# Tuning a minibinder against a secreted protein

The target is a secreted protein, possibly just one domain of it.

Target sequence: MEGVRPVSPIPAGGPALFIGTDTDYVALVRPALDPADPGVRQAAEQAGVTPEELAGPGDTWAVLFEHGGDGDGFELPGVRDAEPADFAERLRAELTAADGPFTVDGGAALRLDASPAGPDGYAFTAHVTPPDDAGTPVTVETGPLPSAALLTDLDAFLGSLA

Starting binder sequence: QSLSYEDLEAFYEKLFSIFREFEKEIREMSADEEERKFVAREINKELIEMLFERAKKYPKKDRAQFFNLFVLFFRLLGYLIRR

All structures and effects described here are computer predictions, judged where the two proteins meet, and none has been measured.

## 1. F19→N

Replacing F19 in the binder's first helix with asparagine leaves predicted binding essentially unchanged. The phenylalanine only grazes target Q46, and the smaller, polar asparagine does the same, so the ring seems to contribute little in this pose. Some packing disappears elsewhere, including binder F67 against target Y25, without apparent cost. The starting sequence remains the best design so far.

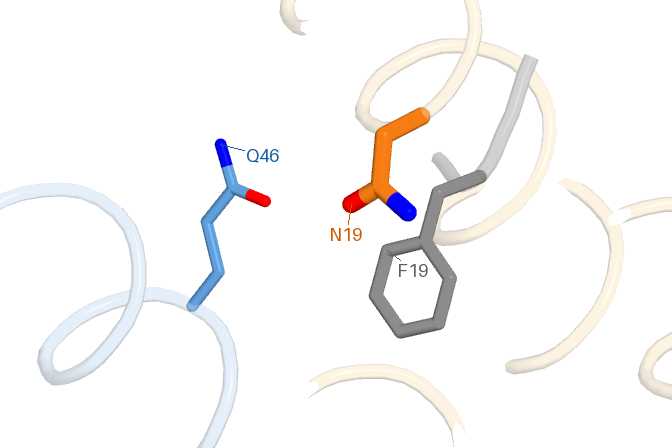
F19→N beside target Q46, with the old side chain in gray, the new one in orange and target residues in blue. Dashes in these pictures mark polar contacts in a single prediction; the discussion ignores those that don't recur across predictions.

## 2. E23→N

With E23→N, further along the same helix, the variant ranks about level with the start. Glutamate hardly reaches target Q46, whereas asparagine forms a hydrogen bond to its backbone. A hydrogen bond at the edge of an interface largely replaces one to water, which may be why it adds nothing evident here. The edit is not kept.

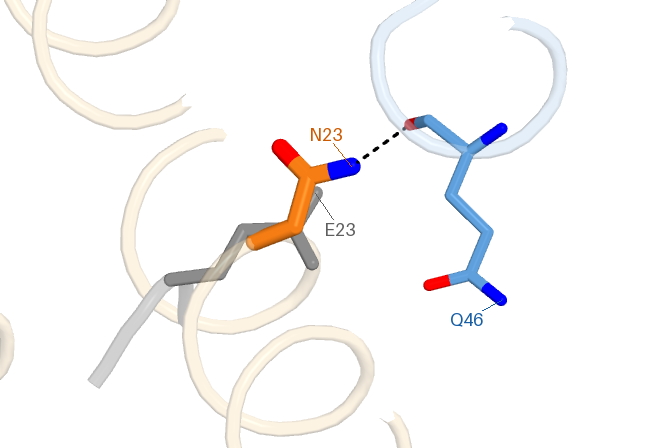
E23→N next to target Q46.

## 3. R75→S

R75→S, in the binder's third helix, is predicted to weaken binding. The arginine lies against target L54, hydrogen bonds to T60 and the backbone of L54 and A55, and forms a salt bridge with target E75.

With serine, the binder cannot be placed with confidence, so there are no new contacts to compare. Plausibly such a short side chain gives up both the polar interactions and the bulk, supplying nothing in return. Arginine stays.

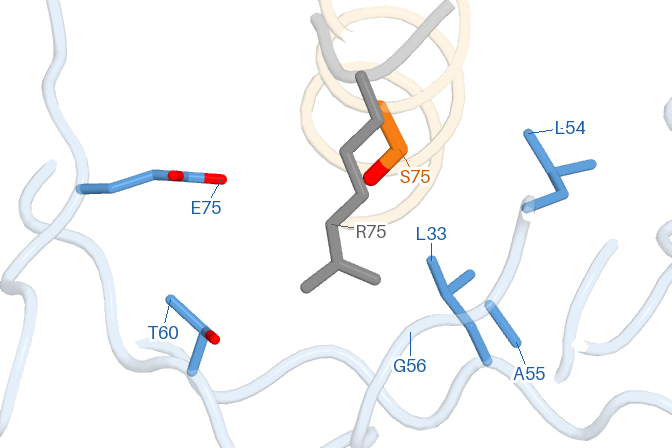
R75→S among target L33, L54, A55, T60 and E75.

## 4. F67→Y

Predicted binding is about the same after F67→Y. This third-helix phenylalanine rests on a hydrophobic patch made of target F18, Y25, V29 and L64. Tyrosine retains that packing except at Y25, and its hydroxyl picks up no hydrogen bond to the target. Either aromatic ring appears able to cover the patch, and the design keeps phenylalanine.

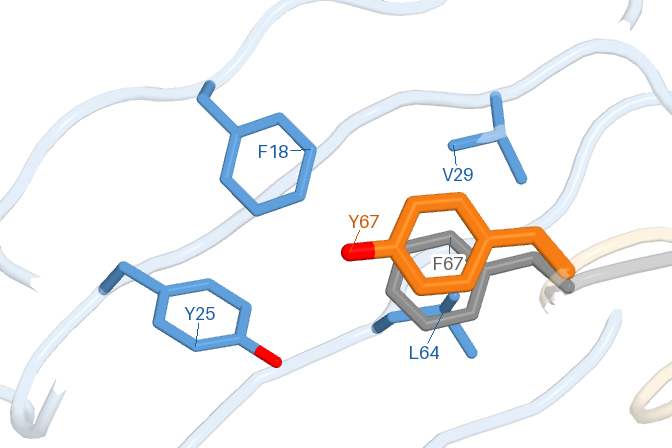
F67→Y with target F18, Y25, V29 and L64.

## 5. A64→K

The A64→K variant ranks neither higher nor lower. In the third helix, alanine sits at the fringe of target G13, G14, A16 and F18, while lysine reaches far enough to pack on A16. There seems to be room for a longer side chain, but its charge finds no target partner. It is not carried forward.

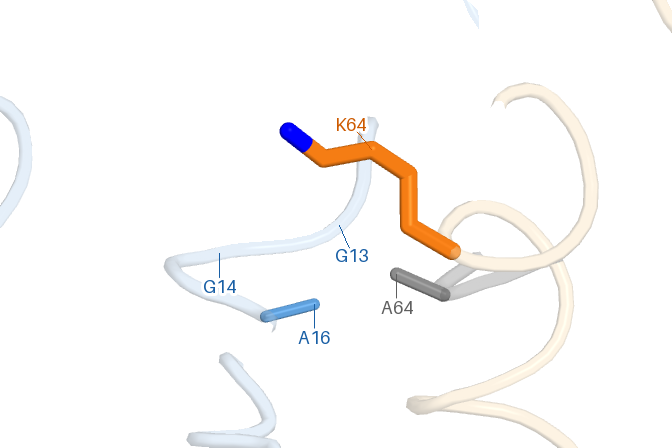
A64→K near target G13, G14 and A16.

## 6. Y79→V

Shrinking Y79 to valine, near the end of the third helix, makes little difference to predicted binding. Tyrosine spans target A47, V49 and L54, and valine retains only V49. Meanwhile binder R75 gains packing against target L33, which might offset some of the loss. A large ring does not look essential here, though tyrosine is retained.

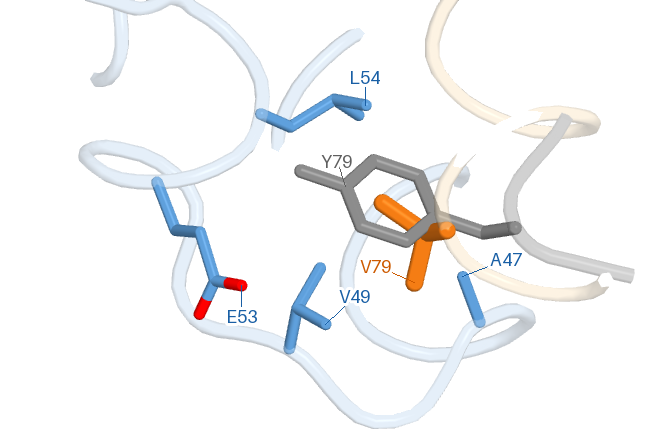
Y79→V alongside target A47, V49, E53 and L54.

## 7. Y5→K/F70→Y

Together, Y5→K/F70→Y leave the ranking roughly where it was. In the first helix, lysine loses most of the tyrosine's contact with target I10. In the third, phenylalanine packed on target L64 and G73, but tyrosine only skims G73.

Binder Y79 gains a hydrogen bond to the backbone of target E53. The contacts do not settle whether this compensates or the lost packing mattered little. Neither edit is adopted.

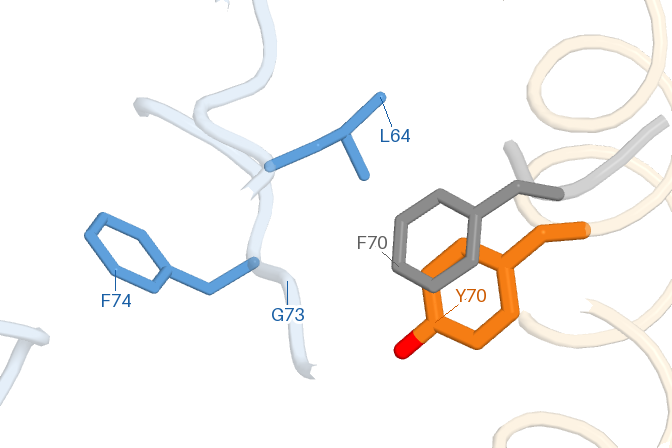
F70→Y near target L64, G73 and F74.

## 8. L72→F/R83→K

Predicted binding is effectively unchanged by L72→F/R83→K. Leucine in the third helix contacts target A43 and L54, and the larger phenylalanine extends that reach to P9 and I10. At the binder's C-terminus, lysine loses arginine's hydrogen bond to the backbone of target Q46 and has no lasting contact.

Binder L8 and F16 also lose packing, so the interface may be redistributing its contacts more than adding to them. The pair is set aside.

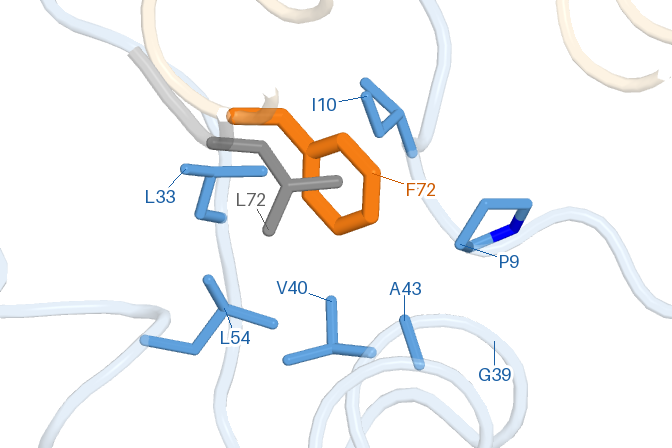
L72→F surrounded by target P9, I10, L33, A43 and L54.

## 9. R41→E/F52→Y

The variant carrying R41→E/F52→Y, both in the second helix, ranks about even with the start. Position 41 has no persistent target contact with either charge. F52 packs on target L64, E66, G71 and D72. Tyrosine keeps the packing on E66 and G71 and hydrogen bonds to the backbone of F65 and D72, but lets go of L64. This looks like an even trade of packing for polar contacts, and the starting sequence stands.

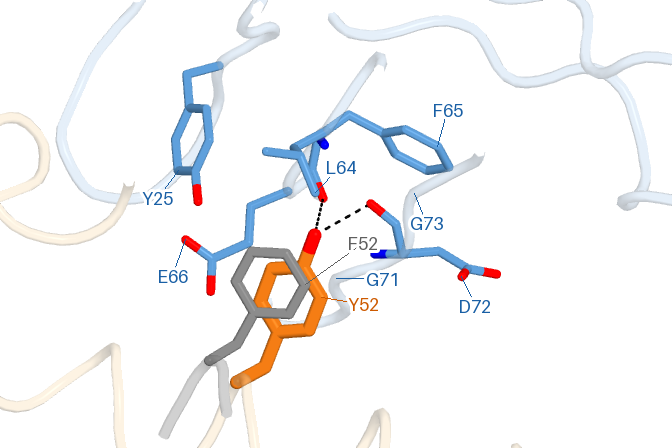
F52→Y with target L64, F65, E66, G71 and D72.

## 10. L3→M/Y5→F

L3→M/Y5→F produces no clear change in predicted binding. Leucine in the binder's N-terminal loop only brushes target I10, and methionine makes no consistent contact. Position 5 shifts from I10 to target V7, S8 and P9 once it loses its hydroxyl. This end of the binder seems able to meet the target's N-terminal loop in several comparable ways. Both edits are dropped.

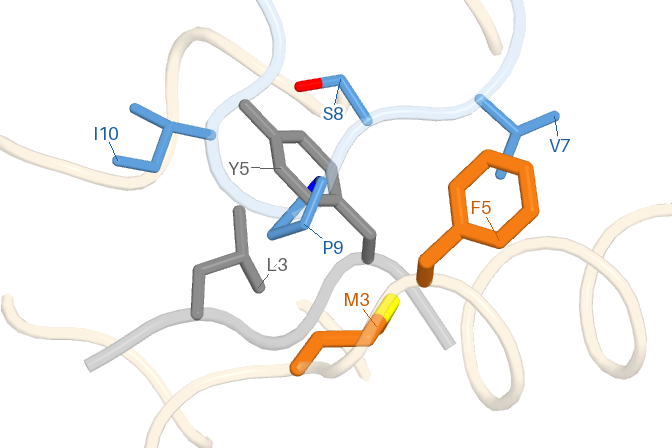
Y5→F and L3→M beside target V7, S8, P9 and I10.

## 11. K60→Q/R83→K

With K60→Q/R83→K, predicted binding again holds roughly steady. K60, at the start of the third helix, packs on target F18 and hydrogen bonds to the backbone of G20. Glutamine keeps the F18 contact and bonds to the backbone of T21 instead, so one long polar side chain seems to stand in for another. K83 gives up the bond to target Q46 and just skirts A47 and G48. Neither edit is kept.

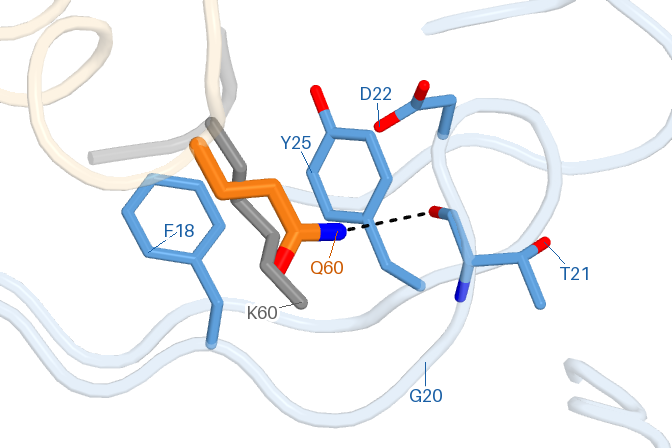
K60→Q near target F18, G20, T21, D22 and Y25.

## 12. K60→L

K60→L is predicted to strengthen binding. The hydrogen bond to target G20 goes, but leucine packs against both F18 and Y25, and its own backbone hydrogen bonds to target D22.

The likely explanation is that a branched hydrocarbon suits these aromatic rings better than a side chain whose polar tip prefers to stay solvated. That also fits the glutamine variant, which removed the charge without a gain. K60→L becomes the best design so far.

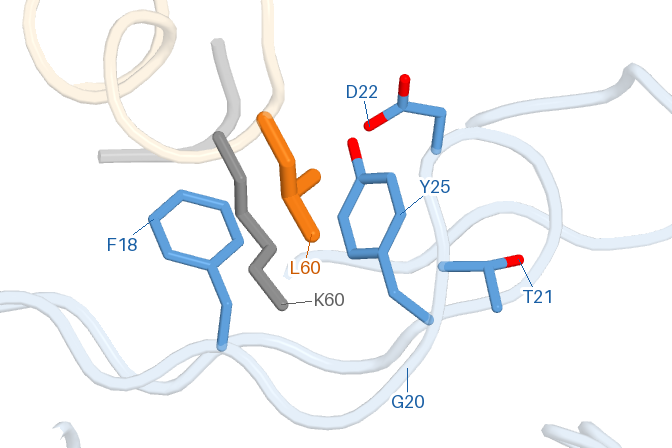
K60→L with target F18, G20, T21, D22 and Y25.

## 13. K56→R/N68→S

Adding K56→R/N68→S gives a variant that ranks higher than the L60 design. In the second helix, arginine preserves lysine's hydrogen bond to the backbone of target G69, packs on E66 and G69, and forms a salt bridge with E66. In the third helix, serine retains asparagine's packing on target P31 and its bond to the A32 backbone, while losing the bond to A12 and the packing on A32.

The salt bridge is a tempting explanation, but K56 also reached E66 in variants 2, 4 and 11 without a gain. A smaller residue at 68 could instead help the helix settle. Neither edit is tested alone, so the credit belongs to the pair, and both are carried forward.

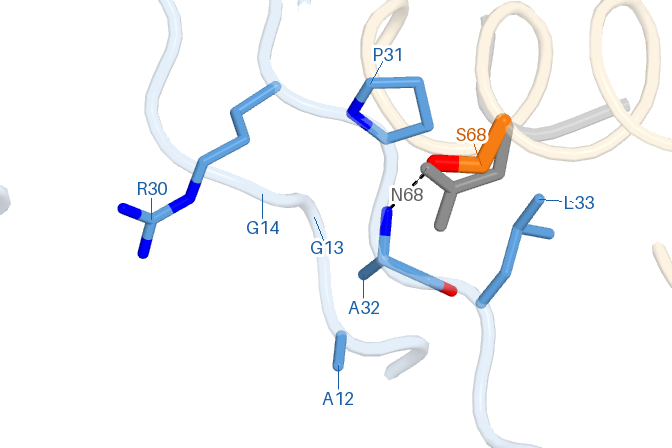
N68→S near target A12, G13, P31, A32 and L33.

## 14. R56→S/Q65→K

R56→S/Q65→K ranks about the same as the best design so far. Serine gives up the salt bridge with target E66 and the contacts with G69, leaving only a faint touch on E66. In the third helix, lysine keeps glutamine's packing on target G13 but not A12.

New contacts between binder Y12 and target Q42 may compensate. Even so, the result suggests that the R56 salt bridge is dispensable. R56 and Q65 remain.

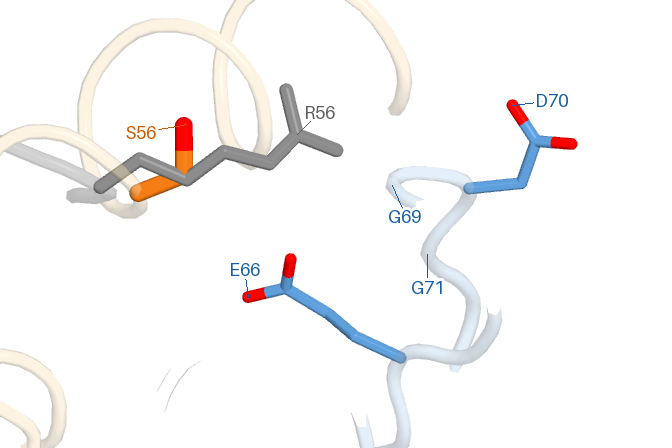
R56→S beside target E66, G69, D70 and G71.

## 15. R75→I

Predicted binding is improved by R75→I. Arginine's hydrogen bonds to target L54, A55 and T60 vanish, along with its salt bridge to target E75, and isoleucine simply packs on T60. The first helix also changes partners: binder Y12 moves from target G39 to P11, while F16 and F19 gain packing on A47.

Arginine's bonds may only partly repay the cost of pulling its charge out of water. Isoleucine would avoid that cost while providing bulk that serine lacked, although serine was tried in the starting design. The first helix's new packing could contribute too. This is now the best design so far.

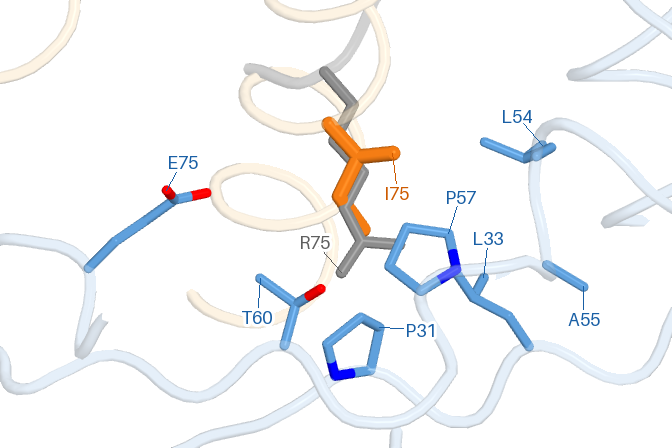
R75→I among target P31, L33, L54, T60 and E75.

## 16. I75→R/Y79→F

The I75→R/Y79→F variant ranks lower. Arginine recovers its hydrogen bonds and salt bridge, while binder Y12 and F16 lose their packing on target P11 and A47. Phenylalanine at 79 packs on target V49, E53 and L54 but cannot make tyrosine's hydrogen bond to the E53 backbone.

Variant 15 already favors isoleucine over arginine, so the reversal probably explains at least part of the drop. The share due to Y79→F is unknown. I75 and Y79 stay.

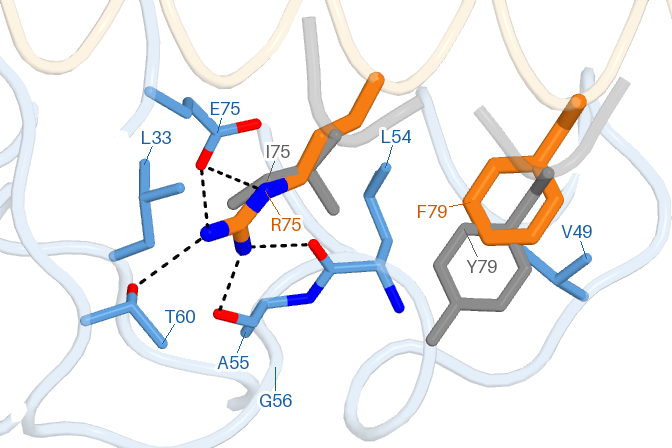
I75→R and Y79→F with target V49, L54, A55, T60 and E75.

## 17. L80→V

L80→V, late in the third helix, leaves predicted binding much as it was. Neither side chain keeps a stable contact with the target, so the lost carbon presumably matters little to the interface. Leucine is retained.

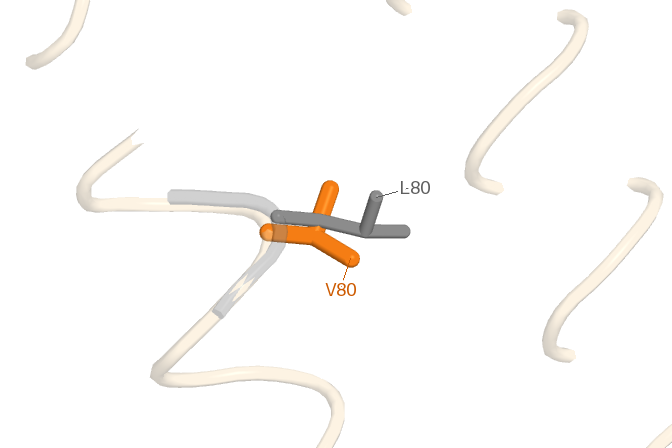
L80→V, with no target residue close enough to be drawn.

## The overall best design

Variant 15 is the best overall, carrying K56→R/K60→L/N68→S/R75→I. It ranks far higher than the start, and its interface is predicted with confidence.

Final binder sequence: QSLSYEDLEAFYEKLFSIFREFEKEIREMSADEEERKFVAREINKELIEMLFERARKYPLKDRAQFFSLFVLFFILLGYLIRR

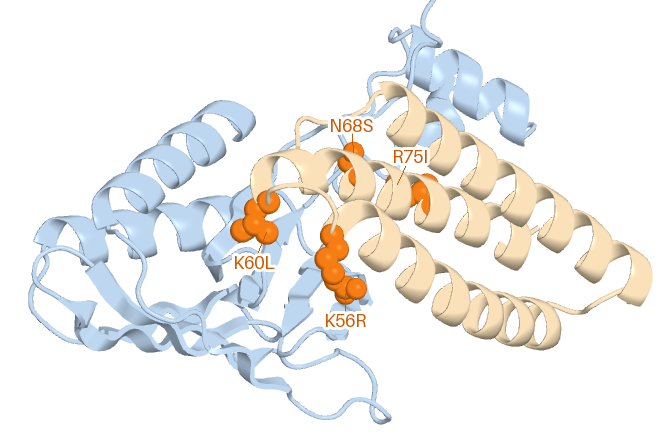
The whole final complex, with the target in pale blue, the binder in pale orange and side chains that differ from the start as orange spheres.

## What this target wants from a binder

The predictions favor a largely hydrophobic face centered on the binder's third helix. The clearest preferences are for leucine at 60, against target F18 and Y25, and isoleucine at 75, against target T60. An aromatic ring at 67 covers target F18, Y25, A27, V29 and L64, while binder V71, L72 and L76 extend the packing toward target P31, L33, A47 and L54.

On either side, binder F52 lies against target L64, E66 and G71, with tyrosine tolerated, and binder Y12, F16 and F19 cover target I10, P11, A43 and A47 between them. Among polar residues, binder R63 reaches target D22 and E66, and R56 with S68 is favored as a pair, with their separate value unresolved.

The predictions argue against serine at 75, and against choosing arginine there or lysine at 60 just for their polar contacts. Edits at peripheral positions such as 3, 23, 41, 80 and 83 bring no evident benefit. The gains traceable to single edits come from placing branched hydrophobic side chains where they can pack on the target, even at the price of hydrogen bonds.